The target is pyridoxamine 5'-phosphate oxidase from Bacillaceae.

Target sequence: MSKKQNKLSPELVQFLQGERIVSLITQDEEQQPHLSTVSWLLADKNGGSVRIAVGHKAGSVKNIQSNPKIILGVIGSGSSYSICGSATVSEVIHGTMKYRVIDVTVEEVKENIFYGGKVVQNTAFVKTYNAELAEKLDQEVYGLLKRELEHSFR

Starting minibinder sequence: NEFDEEAAELFSESEQQLLEYLQAGLAMSPDMTPEDIVDMFLDDDGSPSEERALEILEFVIERRRQ

Structure prediction before any mutation:
């Protein structure tokens, strides 16, 4: 039996305090599902929200602006999770590049691994470009994600 | 190294900085057009031009076709 929760567990919150490989599922205006991979994530410590940084013209931004319902797919922290929520998108933020922040309000968390399954190793990745630039971007992005952002659309 | 040496022959130091940014943009944006990737990093004051930035991006793309 899967457990249904409306907030992230403490373990998931800790897992999402830095870069991970996470699937973001959105829908376009024709209700076709789109899957993208995001890495710049930060979960709120109380487990109620997740903020995600993306490039300002990422396809997920357009989809969320027309349909705010999303799913984050997380394989890690011992299991597989579907984080269902509603998202808003910030105004364009100018830094080293142009960003937008996606703010996901968590509505349901489902553990959806098969019986007897346990994830014993998290995915890993490397940046394939200049390491100094990668560090600069990571620091800039996590600065953005830690700030409280107001949604510019109402 | 060979990539860095070619870049130094073709591009100024400021353009080489943009080249590094465009490499990051390509890695983050597989579904974006070249024009959108360039737009992520261009200053509003028009330096370098969009045309020049697209040339730099094409150099990056060609070197990645290994």
């Amino acid at each position: 039996m899967s457990k249904k929760q409306n907030k992230l567990s403490p373990e998931l919150v800790q897992f999402l305090q830095g870069e991970r490989i996470v699937s973001l599922i959105t829908q376009d205006e024709e209700q076709q599902p789109h899957l993208s991979t995001v890495s710049w994530l930060l979960a709120d410590k109380n487990g109620g929200s997740v903020r995600i940084a993306v490039g300002h013209k990422a396809g997920s931004v357009k989809n969320i602006q027309s349909n705010p319902k999303i799913i984050l797919g997380v394989i890690g922290s011992g299991s597989s999770y579907s984080i269902c929520g509603s998202a808003t998108v910030s105004e364009v933020i100018h830094g080293t590049m142009k960003y937008r922040v996606i703010d996901v309000t968590v509505e349901e968390v489902k553990e959806n691994i098969f019986y007897g399954g346990k994830v014993v190793q998290n995915t890993a990745f490397v940046k394939t470009y200049n390491a100094e630039l990668a560090e600069k971007l990571d620091q800039e992005v996590y600065g953005l994600l830690k700030r409280e952002l107001e949604h510019s659309f109402r | 190294n060979e990539f860095d040496e070619e870049a130094a022959e073709l591009f100024s130091e400021s353009e080489q900085q943009l080249l590094e940014y465009l490499q990051a943009g390509l890695a983050m944006s597989p579904d974006m057009t070249p024009e959108d990737i360039v737009d992520m990093f261009l200053d509003d004051d028009g330096s370098p031009s969009e045309e020049r930035a697209l040339e730099i991006l094409e150099f990056v793309i060609e070197r990645r076709r290994q």

All structures and binding outcomes here are predictions from modelled interfaces, not measurements.

The first trial is E20I/M32F/D44R. Binder Glu20, in helix 2, rests against target Asn130; of the two loop residues, Met32 lies against target Lys57 and Asp44 has no lasting contact. Carrying these mutations, the binder is predicted to interact more strongly than the starting design, and it becomes the incumbent. Ile20 and Phe32 keep their predecessors' partners, while Arg44 reaches target His94. Binder Met28 shifts from target Trp40 toward Tyr129 and Leu137, and binder Met40 leaves target His56. Added nonpolar packing and arginine's reach may both help, but their effects cannot be separated.

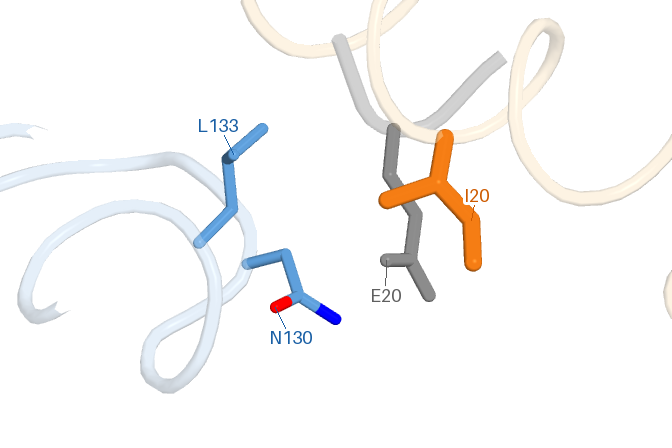
E20I beside target Asn130 and Leu133, with the old side chain gray, the new one orange and target residues blue. Dashes in these pictures mark polar contacts in a single prediction; a bond that most other predictions lack is treated as absent in the text.

Next, I20R/L42F changes binder Ile20, which touches target Asn130, and loop residue Leu42, which grazes target Lys98. Under this variant, the modelled interaction is heavily disfavoured. The binder cannot be placed reliably, so its new contacts are unknown. A long, positively charged arginine may suit the surface near target Leu133 poorly, though this trial does not isolate it.

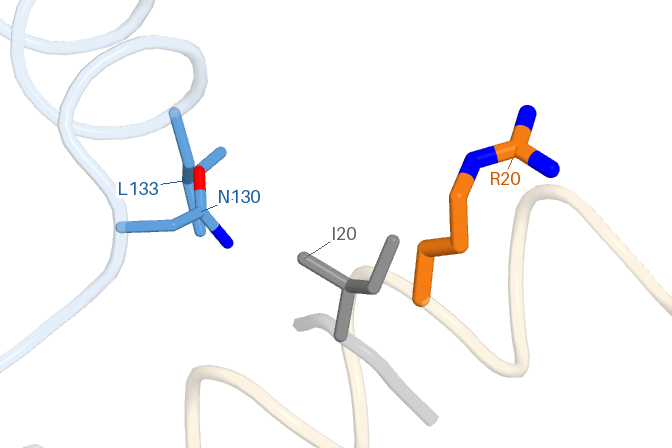
I20R beside target Asn130 and Leu133.

I20L/M40W pairs another change opposite target Asn130 with one in helix 3, where binder Met40 packs against target Met97 and forms a backbone-to-backbone hydrogen bond with Lys98. Swapping in the pair leaves a much weaker predicted binder, with no dependable pose. The rigid indole may crowd the backbone pairing, although leucine's different branching at position 20 could also matter.

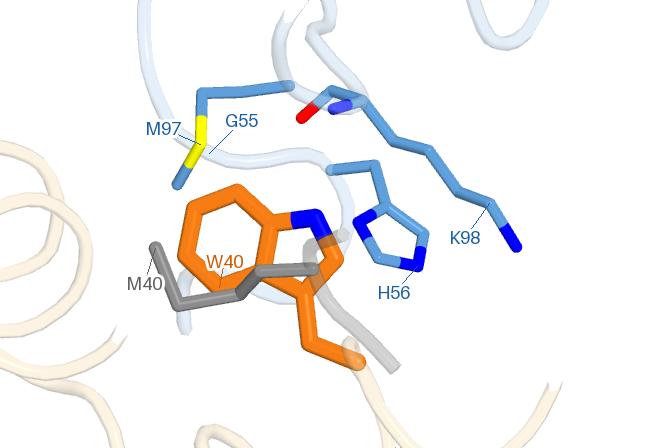
M40W among target Gly55, His56, Met97 and Lys98.

I20F/M28L/M40L alters those same binder positions plus Met28, which in helix 2 contacts target Met97, Tyr129 and Leu137. The resulting complex is likely far looser than the incumbent's, and its arrangement is uncertain. All three positions stay hydrophobic, so shape is the more plausible problem, but no single mutation can be blamed.

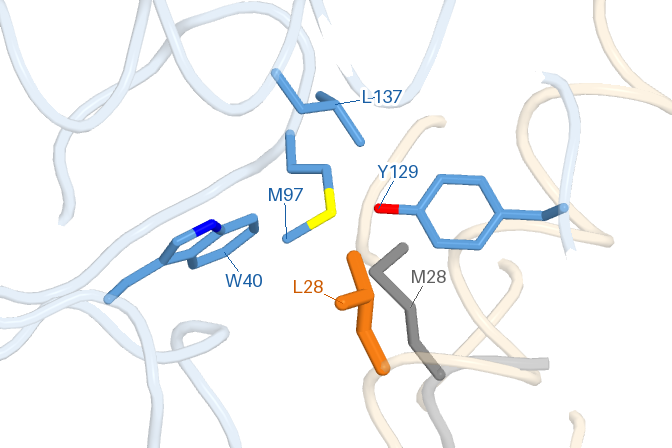
M28L among target Trp40, Met97, Tyr129 and Leu137.

In F32H/L42F, the outgoing binder residues are Phe32, against target Lys57, and Leu42, at the fringe of target Lys98. The model suggests that recognition is essentially unaffected, and the incumbent stays. His32 keeps the packing and adds a hydrogen bond to the Lys57 backbone, Phe42 remains peripheral, and binder Tyr21 loses a hydrogen bond to target Lys136. Gain and loss may cancel. Because Phe42 is tolerated here, Arg20 becomes the likelier cause of the I20R/L42F result.

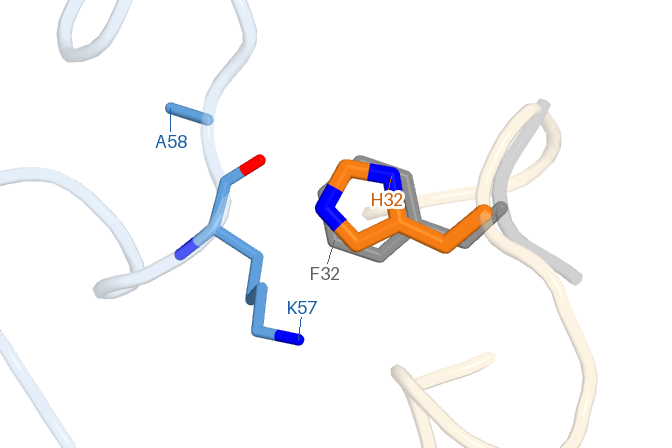
F32H beside target Lys57 and Ala58.

Q23D/L26Y changes two residues of binder helix 2, neither in regular contact with the target. With them, the binder is expected to attach more firmly, and both are carried forward. Asp23 only brushes target Tyr129, and Tyr26 makes no lasting contact. Elsewhere, binder Phe32 gains target Ala58, binder Arg64 hydrogen bonds to the target's Thr128 backbone, and binder Asp36 loses its salt bridge to target Lys57. The mutated residues' own contacts do not explain the gain; a small change in seating might.

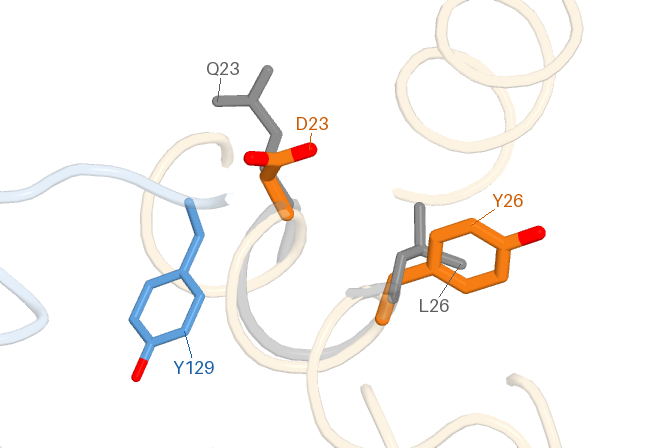
Q23D/L26Y with target Tyr129.

S29Y replaces a serine in the loop after binder helix 2 that has no consistent target partner. Carrying it, the binder forms a stronger predicted interaction and becomes the new incumbent. Tyr29 lies against target Gly55 and hydrogen bonds to its backbone. This mutation stands alone, so the credit is its own. Glycine leaves the backbone accessible, and tyrosine probably has the reach to cover it while also supplying a polar group.

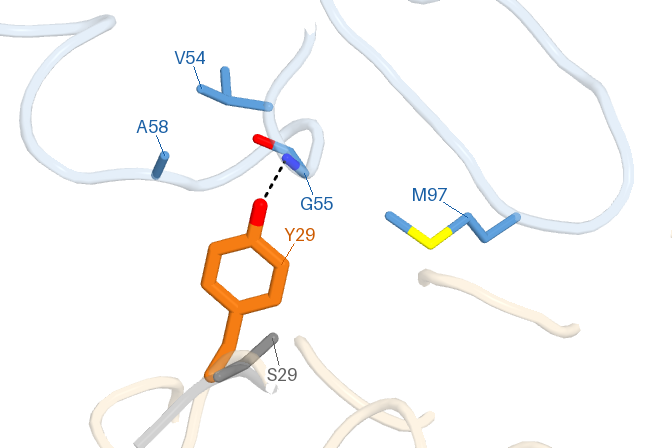
S29Y among target Val54, Gly55, Ala58 and Met97.

N1E/D23G/M40E involves the binder's free-standing Asn1, Asp23 at the edge of target Tyr129, and Met40, which engages target Met97 and the Lys98 backbone. Under this variant, interaction is predicted to be strongly disfavoured, and no clear binding mode emerges. A carboxylate at position 40 could be costly to bury beside Met97, and glycine could also destabilize helix 2.

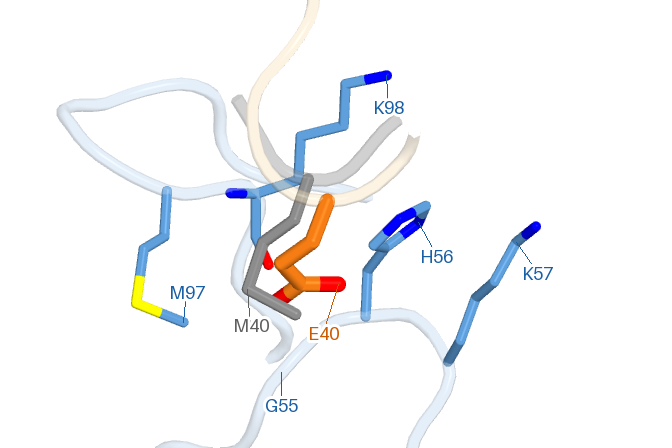
M40E among target Gly55, His56, Lys57, Met97 and Lys98.

D4E lengthens an acidic side chain in binder helix 1 that does not normally reach the target. Swapping it in leaves an about equally good binder in the model, so it is not kept. Glu4 does hydrogen bond to target Asn130, but such a bond at the rim may gain little over bonding to water.

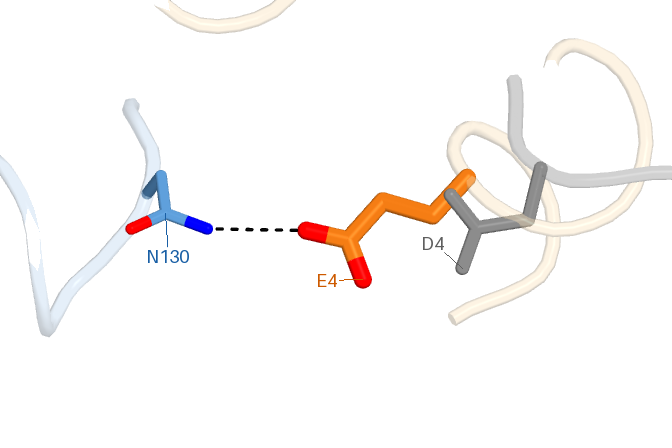
D4E beside target Asn130.

E5R/T33S/M40L combines changes at binder Glu5 in helix 1 and Thr33 in a loop, both clear of the target, with one at Met40, beside target Met97 and Lys98. The complex is likely no different in strength from the incumbent's, which is retained. Arg5 and Ser33 remain uninvolved. Leu40 preserves the backbone bond and Met97 contact and adds target Gly55 and His56, while binder Asp39 also settles against His56. Leucine seems an adequate substitute here, which points to Phe20 or Leu28 in the I20F/M28L/M40L result.

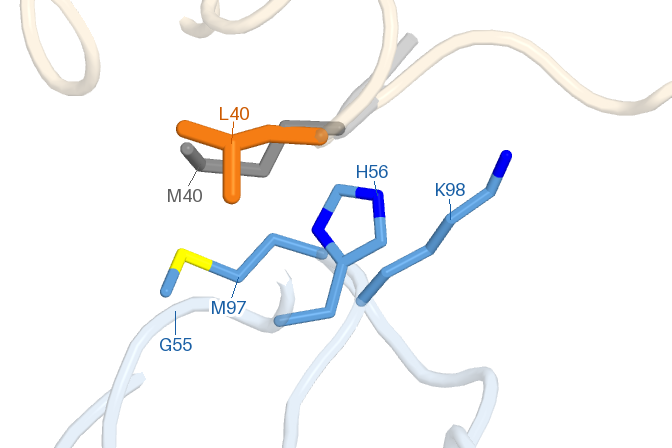
M40L among target Gly55, His56, Met97 and Lys98.

M40K changes only binder Met40, with its packing on target Met97 and backbone bond to Lys98. The model suggests that it severely hinders recognition, leaving the binder without a credible placement. Lysine resembles methionine in length and flexibility, so its charge, brought close to target Lys57 and Lys98, is the likely problem. Together with the leucine and glutamate variants, this argues for a nonpolar residue here.

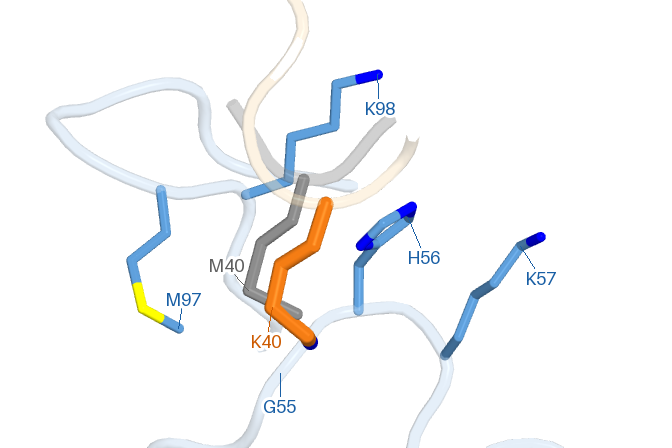
M40K among target Gly55, His56, Lys57, Met97 and Lys98.

In A24N/D39F, binder Ala24 starts out against target Tyr129. Binder Asp39, in helix 3, hydrogen bonds to target His56 and holds Lys98 through a salt bridge and a bond to its backbone. With both replaced, the binder is expected to attach far less firmly, and its position is unresolved. Phenylalanine cannot reproduce aspartate's polar bonds, and asparagine may be too large or polar against Tyr129. Either could suffice.

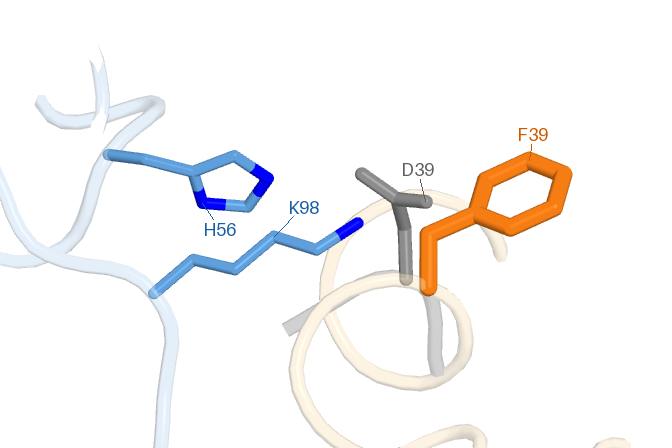
D39F with target His56 and Lys98, the variant overlaid on the incumbent's pose.

Y29D/F32E/D43Q changes three binder loop residues: Tyr29 on target Gly55, Phe32 on target Lys57 and Ala58, and Asp43, which touches and hydrogen bonds to target His94. Carrying these, the binder forms a far weaker predicted interaction. Asp29 and Gln43 lose hold of the target, and Glu32 only skims Lys57 despite their opposite charges. Binder Asp36 regains its salt bridge to Lys57 and binder Arg44 contacts His94, but these apparently cannot offset the lost aromatic packing and hydrogen bonds.

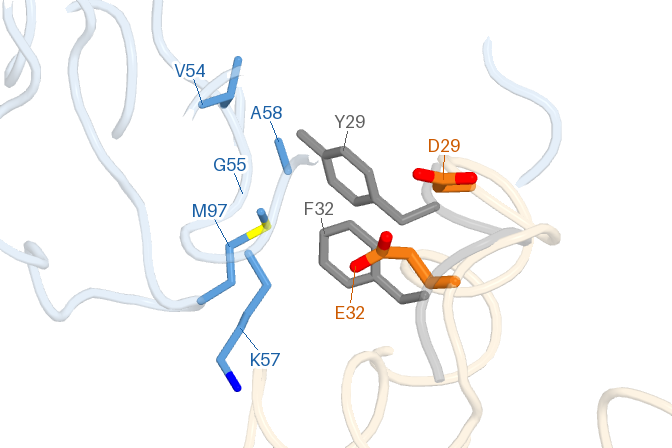
Y29D/F32E among target Val54, Gly55, Lys57, Ala58 and Met97.

S14E/F32N/D45L again alters binder Phe32, against target Lys57 and Ala58, along with Ser14 in helix 2 and Asp45 in a loop, neither in steady contact. Under this variant, the computed interaction is favoured, and it becomes the incumbent. Asn32 hydrogen bonds to the Lys57 backbone, while Glu14 and Leu45 stay off the target. Binder Tyr29 extends onto Ala58, and binder Asp39 and Met40 both meet target His56. In exchange, Asp39 loses its bond to the target's Lys98 backbone and Met40 leaves target Met97. A small amide may make room for Tyr29, though the other mutations could contribute indirectly.

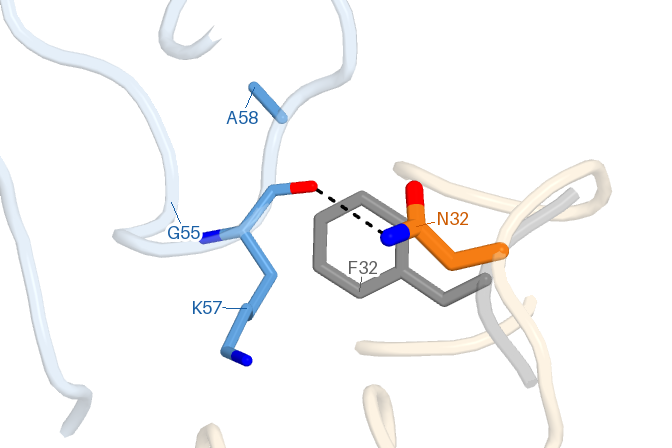
F32N beside target Gly55, Lys57 and Ala58.

D39E/D43E/R44V acts on helix 3 and the following loop. Binder Asp39 bonds to target His56 and Lys98, Asp43 hydrogen bonds to target His94, and Arg44 bonds to the target's Gly95 backbone while lying against Thr96. Swapping in the three leaves a weaker predicted binder. Glu39 still touches His56 but loses that hydrogen bond, and its salt bridge moves to target Lys57. Glu43 keeps His94 and adds Lys98 packing. Val44 retains only Thr96, which binder Phe41 no longer touches. The lost hydrogen bonds are a plausible cause, suggesting that keeping the acidic charges is not enough.

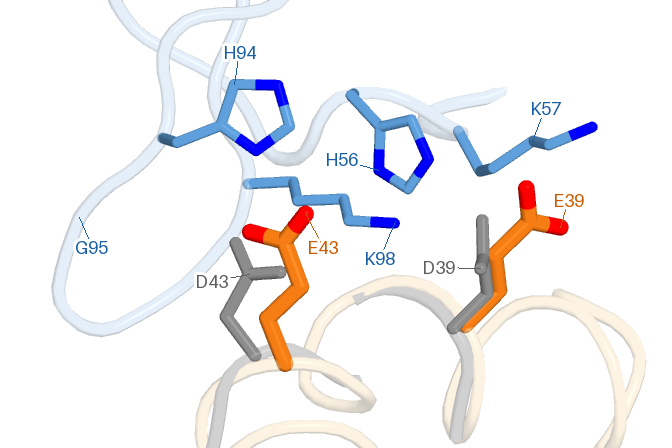
D39E/D43E among target His56, Lys57, His94, Gly95 and Lys98.

Y29Q/D36S/R64L replaces binder Tyr29, on target Gly55 and Ala58; Asp36 in helix 3, salt-bridged to target Lys57; and Arg64 in helix 4, bonded to the target's Thr128 backbone. The complex is likely much looser than the incumbent's, with no trustworthy geometry. Removing a ring, a charge pair and a hydrogen bond donor together probably weakens several anchors at once.

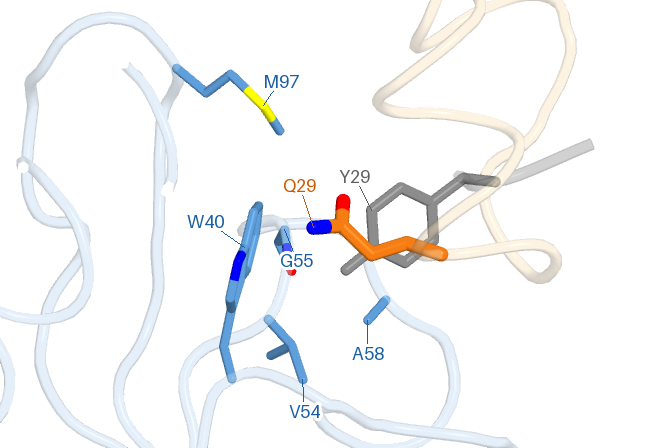
Y29Q among target Trp40, Val54, Gly55, Ala58 and Met97.

A27P/M28L/Y29H spans the end of binder helix 2 and the adjoining loop. Ala27 touches target Tyr129, Met28 touches target Trp40 and Tyr129, and Tyr29 covers target Gly55 and Ala58. The model suggests that these mutations greatly hinder recognition, and it settles on no pose. Proline may distort the helix, and histidine lacks tyrosine's reach. Leu28 also appeared in an earlier large loss, though never alone.

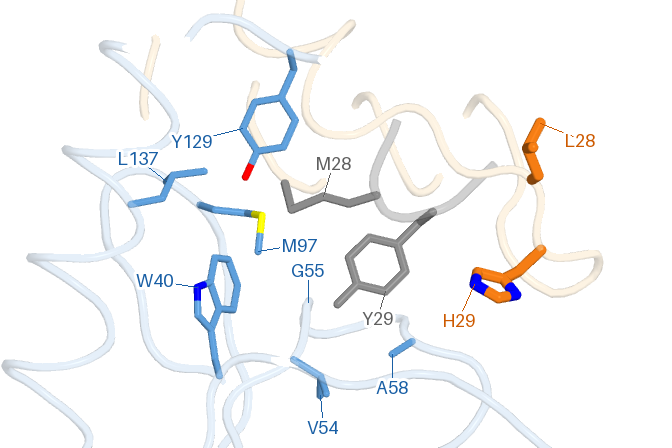
M28L/Y29H overlaid on the incumbent's pose, with target Trp40, Val54, Gly55, Ala58, Met97, Tyr129 and Leu137.

The best design overall carries S14E/E20I/Q23D/L26Y/S29Y/M32N/D44R/D45L. It is predicted to bind far better than the starting design, with a confidently modelled interface.

Final sequence: NEFDEEAAELFSEEEQQLLIYLDAGYAMYPDNTPEDIVDMFLDRLGSPSEERALEILEFVIERRRQ

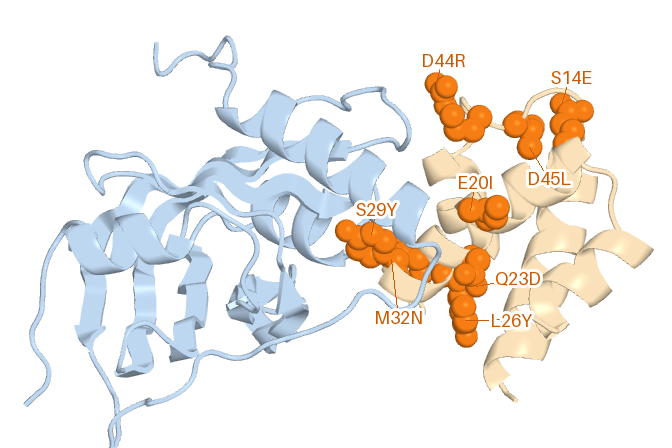
The final complex, with the target pale blue, the binder pale orange and side chains that differ from the start as orange spheres.

The predictions favor a largely nonpolar face on binder helix 2: Ile20 against target Asn130 and Leu133, Tyr21 against Thr96 and Leu133, small alanines at 24 and 27 against Tyr129, and Met28 against Trp40 and Tyr129. In the following loop they favor Tyr29 over target Gly55 and Ala58, the only gain traced to a single mutation. Binder position 32 accepts several side chains, with asparagine bonding to the target's Lys57 backbone in the best design.

Along helix 3, they favor short acids, with binder Asp36 facing target Lys57 and Asp39 facing His56 and Lys98. Binder position 40 wants methionine or leucine, its backbone paired with target Lys98, while binder Phe41 covers target Thr96 and Met97. Further hydrogen bonds come from binder Asp43 to target His94, and from binder Arg44 and Arg64 to the target backbone at Gly95 and Thr128.

The clearest thing to avoid is lysine at binder position 40. Glutamate or tryptophan there, arginine at 20, leucine at 28, and replacements for Tyr29 or Asp39 are also suspect, although each was tried only alongside other mutations.